# Designing a minibinder against archemetzincin

The target was a bacterial archemetzincin.

Target sequence: MEGLYIALQPFGEVPDEVLEFLRGELPKRLFGIRVRKIKPPPIPKDAYDPSRGQYLSGPLLGSLQLPEGAVKALGVVDEDLYAPGLNFIFGQASLNGIGGIIALVRLRPEFWGERTGDPKALFLLRALKEAVHELSHSFGLRHCPDPSCVMHFSNTIWDTDRKGADFCGRCRSILGARMRDIIAKYKVRNAN

Starting minibinder: RKKSIEELENLYKKNKISIVQPIILVIEAVSNTEDGELADEIEEVINWDEIPEDDIVYVDGDLDFSDEDIEEIVEILKSFAE

A model of the two together, with the target as the first chain:
Amino acid sequence: MEGLYIALQPFGEVPDEVLEFLRGELPKRLFGIRVRKIKPPPIPKDAYDPSRGQYLSGPLLGSLQLPEGAVKALGVVDEDLYAPGLNFIFGQASLNGIGGIIALVRLRPEFWGERTGDPKALFLLRALKEAVHELSHSFGLRHCPDPSCVMHFSNTIWDTDRKGADFCGRCRSILGARMRDIIAKYKVRNAN
Amino acid sequence: RKKSIEELENLYKKNKISIVQPIILVIEAVSNTEDGELADEIEEVINWDEIPEDDIVYVDGDLDFSDEDIEEIVEILKSFAE
Repeated sequence: MEGLYIALQPFGEVPDEVLEFLRGELPKRLFGIRVRKIKPPPIPKDAYDPSRGQYLSGPLLGSLQLPEGAVKALGVVDEDLYAPGLNFIFGQASLNGIGGIIALVRLRPEFWGERTGDPKALFLLRALKEAVHELSHSFGLRHCPDPSCVMHFSNTIWDTDRKGADFCGRCRSILGARMRDIIAKYKVRNAN
Repeated sequence: RKKSIEELENLYKKNKISIVQPIILVIEAVSNTEDGELADEIEEVINWDEIPEDDIVYVDGDLDFSDEDIEEIVEILKSFAE
């Protein structure tokens, strides 16, 4: 996978600390693939719903970019998001799509009034879990019934806290096969 | 009727290819009510192989559906599978 990477795309103002943490930790879960920050388009203003105080997530997902060498994209936004049928979301991705997005606002312990000894560490770990989860959907993984697997669904922040940032053995094997296949197809398409 | 249910029904009726997200939300919601037989039945009527991959969208967050909403969505989906 030399020269290939995950395109990390911070929408608007995103804390550098989150971006640097994801850059360092994502390769450890994604078979060593590098992560590079790129500048995405601005957040679409018409995605904002003032009655909710939230952005509709679909337009952000649809604005993700795959520059040359990028195999998948991860959008990161420090805004509150919703999707049809949900009051809010932590993340979203298309199965086998170009990438996913994660929303940071509700990952903060302060949002929930939590008392924790290390709120920054908890926030960063939550962001990592969501980032791994959404990127893995874009590599073709579905939700996992193992409640400790990062691919288990999260309807509440507590679901996110109960699961780990790592895959169960089955999901790790599936991800490895999917990544090898996608990288091989990318190299064939770009060898011309 | 909640606005989110009307939006789901309208998406399904008007744009059948882009309704996979609502279907996934209903399967997850039904599984949370411990009705695994119903969840399996819904999954069996879906032709996953004919759904474009770009239309399979996963979201993780707080569902805006009551038990009654879920029952209504299930009935709507079953009516389209028949």

Every structure and every effect on binding described here came from computation, not from experiment.

## The binder's strand and its surroundings

The first mutant combined E7S, I56Q and D60L. In the starting design, which served as the reference, E7 grazed target P84, while I56 packed against target L95 and paired with its backbone. D60, in the binder's strand, made backbone hydrogen bonds to target F90 and G91, bonded to H133, H143 and S154, and lay near the like charges of E130 and E134. Grafting these edits onto the reference loosened its predicted grip on the target. The mutant could not be placed with confidence. Leucine probably suited the polar surroundings of position 60 poorly, although any of the edits could have contributed.

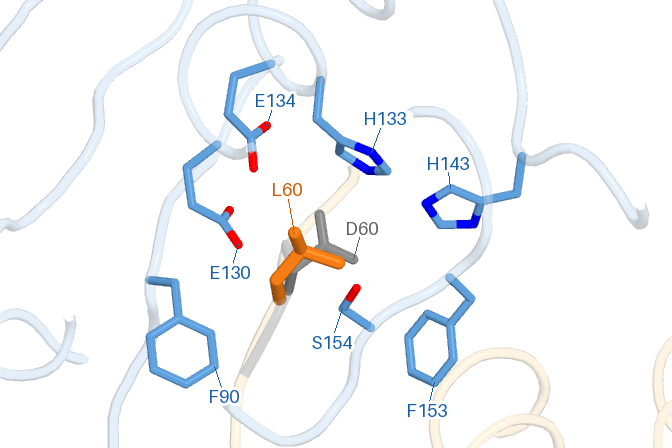
D60L among target residues including F90, E130, H133, H143 and S154, with the old side chain gray, the new one orange and the target's residues blue. These views use one predicted model apiece and draw its polar contacts as dashes; a bond that most other predictions lack is treated as absent in the text.

The edit N15F altered a residue in the binder's first helix that had no steady contact with the target. Of the two, reference and mutant, the better predicted binder was the reference. No reliable pose emerged for the mutant, and the contacts did not explain why.

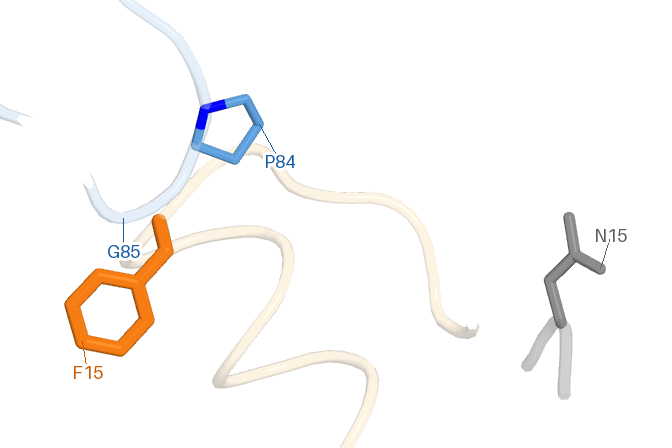
N15F, laid onto the earlier design's pose, near target P84 and G85.

D54Q and D64Y changed the loops on either side of the strand, where D54 brushed target S94 and G97, and D64 rested on target N87. In short, the pair was expected to bind worse. Its position on the target became uncertain. The bulky tyrosine may have fitted poorly beside N87, but its effect could not be separated from that of D54Q.

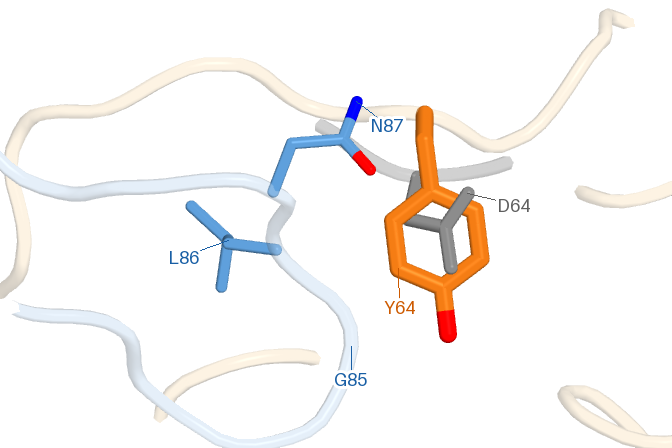
D64Y beside target G85, L86 and N87.

G61A added a methyl group at the end of the strand, where the glycine backbone was hydrogen bonded to that of target S154. Introducing it weakened the predicted hold on the target, and no dependable complex was obtained. Glycine fits tight spaces and adopts backbone angles that other residues resist, and either property may have been needed here.

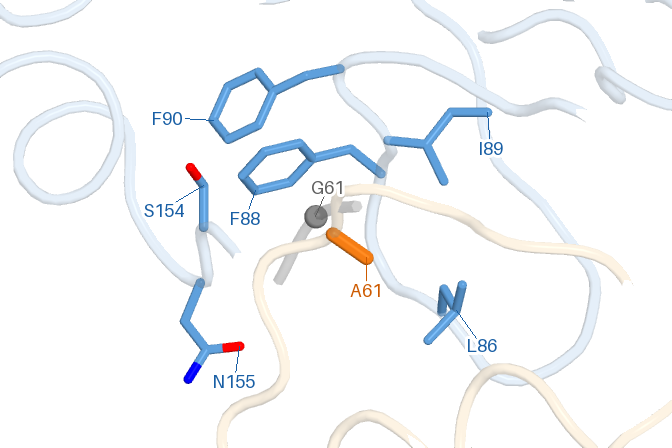
G61A amid target F88, I89, F90, S154 and N155.

The next mutant carried N32T, D62S and D64H. N32, in the second helix, lightly touched target F153 and N155. D62 paired with the backbones of target N87 and F88, packed on both and made a further hydrogen bond to N87, against which D64 also lay. Between this mutant and the reference, the prediction favored the reference. The binding mode was again unresolved. Shortening the well-connected D62 was a plausible cause, though it was never tried alone.

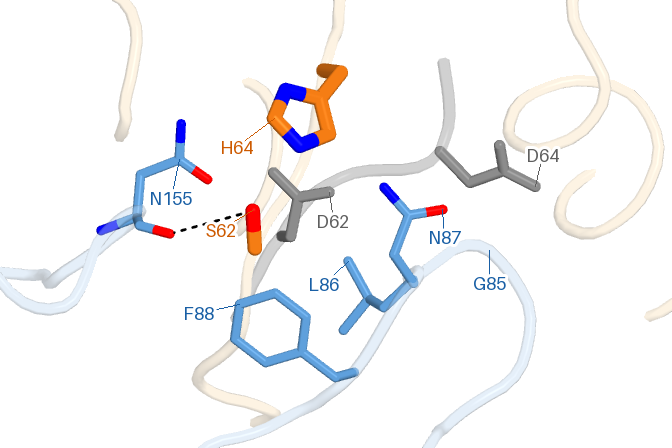
D62S and D64H with target L86, N87, F88 and N155.

## The strand and the second helix

V59H replaced a strand valine that lay against target L86 and Q92. The short version for this edit was better predicted binding, and the mutant became the reference. Histidine kept those contacts and also reached target I89, while the neighboring binder residue D60 gained packing on target F90 and E130 and another hydrogen bond to S154. The larger, flat ring probably filled this partly hydrophobic, partly polar site more completely and helped seat the strand.

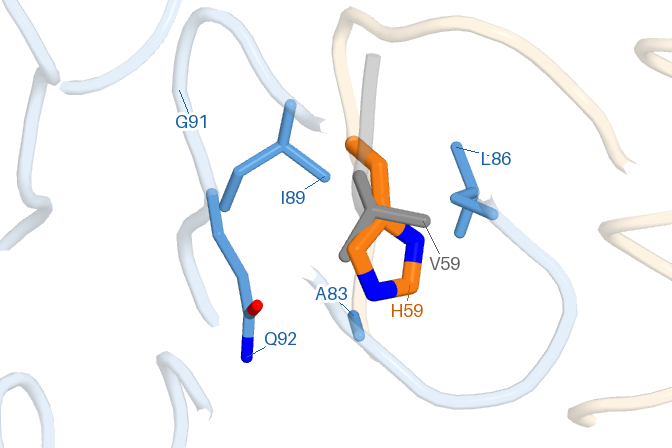
V59H with target A83, L86, I89 and Q92.

E28Q removed the charge from a second-helix glutamate that was hydrogen bonded to target H143 and packed on H143 and F153. Grafted onto the new reference, it loosened the predicted grip and was not kept. Glutamine only skimmed target H143 and N155. Binder H59 gained contact with target A83, but D60 lost its new bond to S154 and L63 left F153. In this setting, the neutral amide apparently found no good replacement for the glutamate's partners.

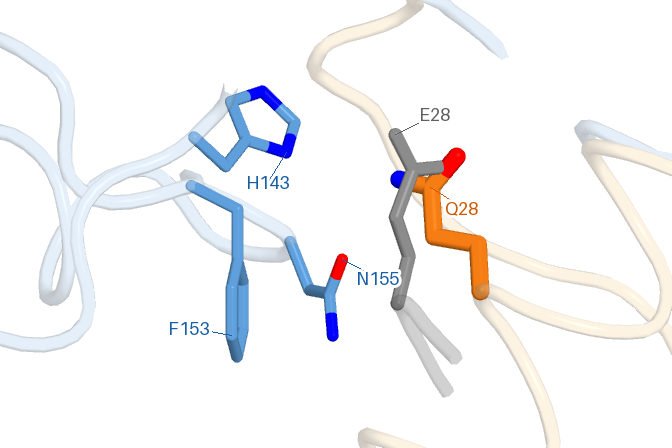
E28Q beside target H143, F153 and N155.

E28Q was then combined with V57I and L63I. In the reference, E28 still engaged target H143 and F153, the strand residue V57 lay on target Q92, and the loop residue L63 touched target L86 and F153. Of the two designs, the better predicted binder was the mutant, and all three edits were carried forward. Q28 now packed on F153 and hydrogen bonded to target N155, and binder S31 also met F153. I57 stayed on Q92, I63 retained only L86, and D60 again lost its added bond to S154. Because E28Q alone had been unfavorable, one or both isoleucines probably supplied the gain or let the helix settle where glutamine was useful.

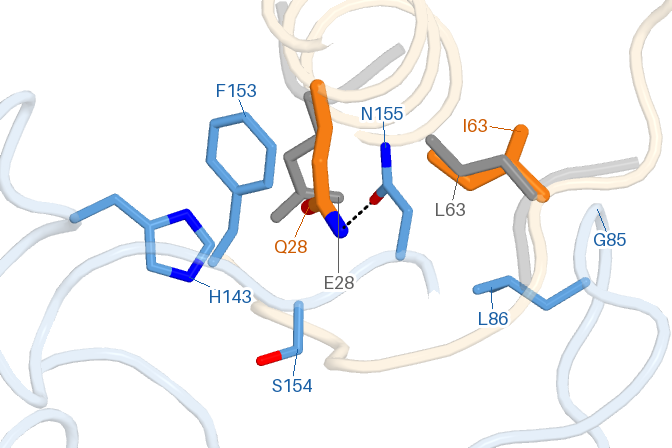
E28Q and L63I with target L86, H143, F153 and N155.

L8A, S31Y and D60A were made together. L8, in the first helix, had no lasting target contact, and S31 rested on target F153. Besides its backbone pairing, D60 packed on target F90, E130, H133 and S154, hydrogen bonded to H133 and the S154 backbone, and formed a salt bridge with K163. The prediction, briefly, was worse binding, so the reference stood. A8 remained away from the target and Y31 stayed on F153, while binder I63 left target L86. A60 preserved the backbone pairing and the F90 contact but none of the polar side-chain interactions. Their loss was the likeliest cause, suggesting that the carboxylate was useful despite the nearby target glutamates, though the edit was not isolated.

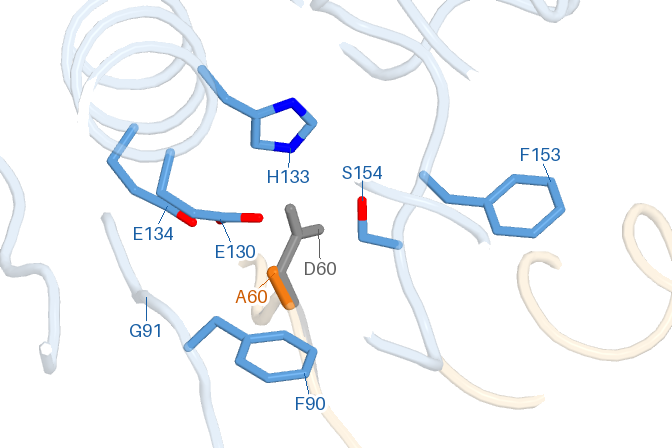
D60A among target F90, G91, E130, H133, E134 and S154.

H59V restored the original valine in place of a histidine that packed on target L86, I89 and Q92 and by now also hydrogen bonded to Q92. This edit greatly loosened the reference's predicted grip and was discarded. The mutant had no trustworthy pose. Valine offers neither the ring's reach nor its hydrogen bond, so the comparison supported, from the opposite direction, the earlier preference for histidine.

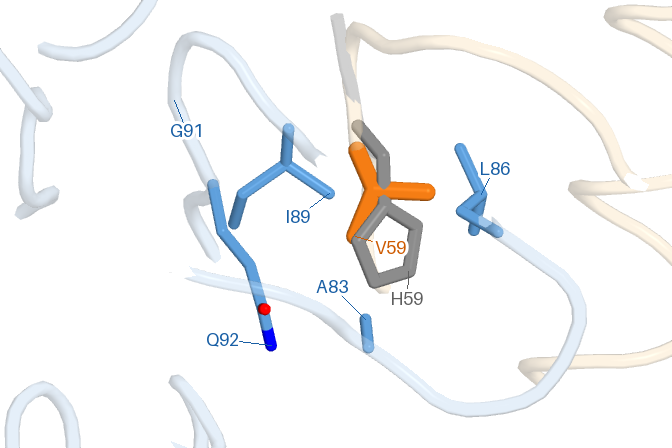
H59V with target A83, L86, I89 and Q92.

## The periphery of the interface

E43D and E53D each shortened an acidic side chain. E43, in the third helix, made no steady target contact, whereas E53, in the loop before the strand, packed on target L95 and N96 and hydrogen bonded to N96. Of mutant and reference, the mutant was predicted to bind better, and it became the new reference. D43 stayed clear of the target, and D53 made the same contacts as before. A shorter side chain may have held them with less loss of freedom, but the contacts did not reveal which edit mattered.

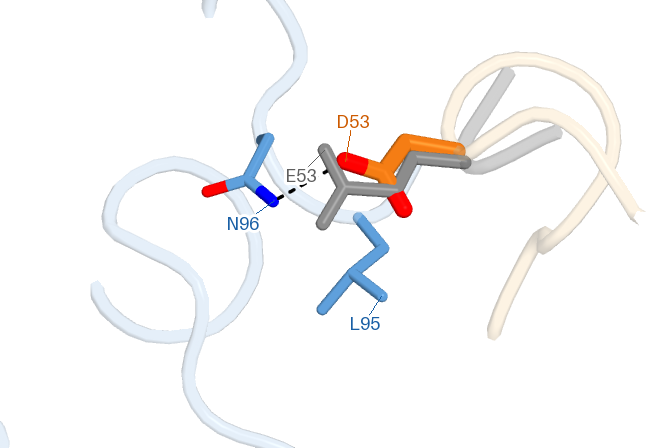
E53D beside target L95 and N96.

S18N changed a second-helix residue with no regular partner on the target. In brief, the mutant was predicted to bind better, and it was adopted. Asparagine did not engage the target either, but hydrogen bonds shifted elsewhere. Binder Q21 bonded to the backbone of target P84, the D54 backbone to target S94, and the G61 backbone to target N155, while Q28 released N155. The benefit was presumably indirect, perhaps through a small change in how the helix sat.

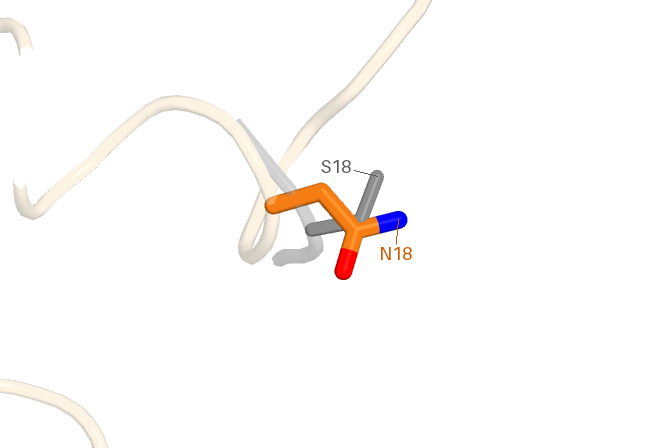
S18N, with no target residue close enough to be drawn.

N15F was revisited in this altered background, where N15 still lacked a steady target contact. Grafting it onto the reference sharply weakened the predicted grip, and it was rejected. Phenylalanine found no stable partner. The bonds that had appeared with S18N disappeared, while binder Q28 returned to target N155 and I63 to L86. As the edit was unfavorable in both backgrounds, a large hydrophobic group here may have disturbed the binder's own structure.

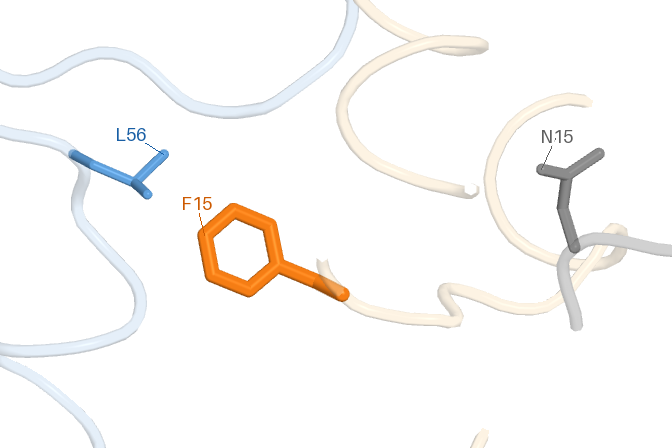
N15F near target L56, with the old binder laid onto the new pose.

D54S altered the loop residue whose backbone was now bonded to target S94. Of the two designs, the reference remained the better predicted binder. Serine barely reached S94. Binder G61 and I63 lost target N155, Q28 regained it, and D67 left target G85. Aspartate may have shaped the loop so that its backbone faced the target, which would also fit the poor result of the earlier mutant containing D54Q.

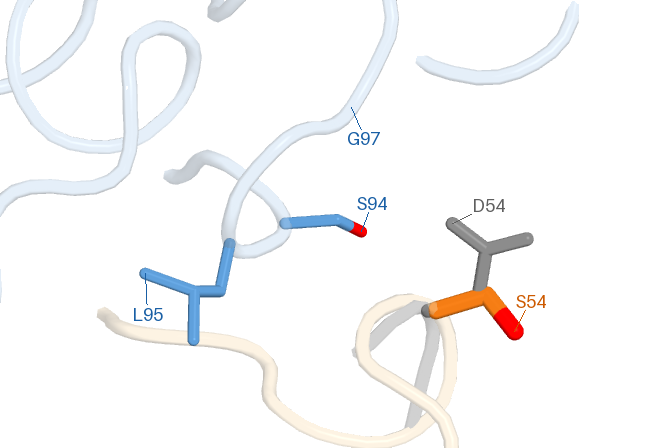
D54S with target S94, L95 and G97.

V26A trimmed a second-helix valine that made no consistent contact with the target. The short version was worse predicted binding, and the reference was retained. Alanine made no steady contact either, yet binder D54 lost its bond to target S94, and G61 and I63 lost N155, while Q28 returned to N155 and I63 to L86. The valine may have supported the binder's internal packing and thereby the placement of its contact residues.

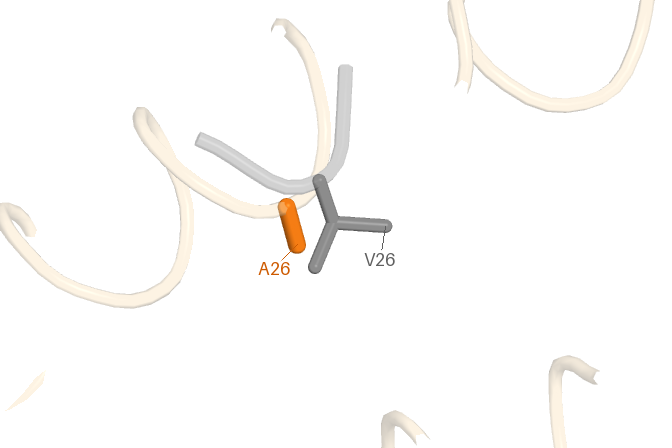
V26A, with no target residue near enough to be shown.

## What the target wants from a binder

The best design carried S18N, E28Q, E43D, E53D, V57I, V59H and L63I. It was predicted to bind far better than the starting design, and its interface was modelled with confidence.

Final sequence: RKKSIEELENLYKKNKINIVQPIILVIQAVSNTEDGELADEIDEVINWDEIPDDDIIYHDGDIDFSDEDIEEIVEILKSFAE

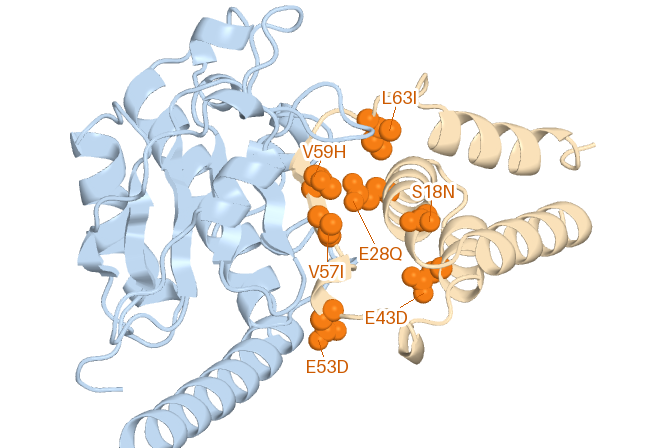
The whole final complex, with the target pale blue, the binder pale orange and the side chains that differ from the start as orange spheres.

The predictions favored an interface built on backbone pairing, with binder residues 56 to 64 running along target L95, A93, G91, F90, F88, N87 and G85. The clearest side-chain preferences were histidine at binder position 59, against target L86, I89 and Q92, and glycine at 61, beside target S154. Aspartate at 60, facing target H133, S154 and K163, and at 62, on target N87, also appeared preferable, though both were changed only in combination. Binder Y58 lay across target L95, H137, R142 and H143 but was never varied.

Around this core, the predictions favored aspartate at binder position 54 and asparagine at 18. Glutamine at 28, on target F153, was favored only in company with isoleucines at 57 and 63, and aspartate at 53, on target N96, was tested only alongside E43D. The predictions argued against valine at 59, alanine at 61 and, less certainly, nonpolar residues at 60 or aromatic ones at 64. They also disfavored phenylalanine at 15 and alanine at 26, although neither position steadily touched the target.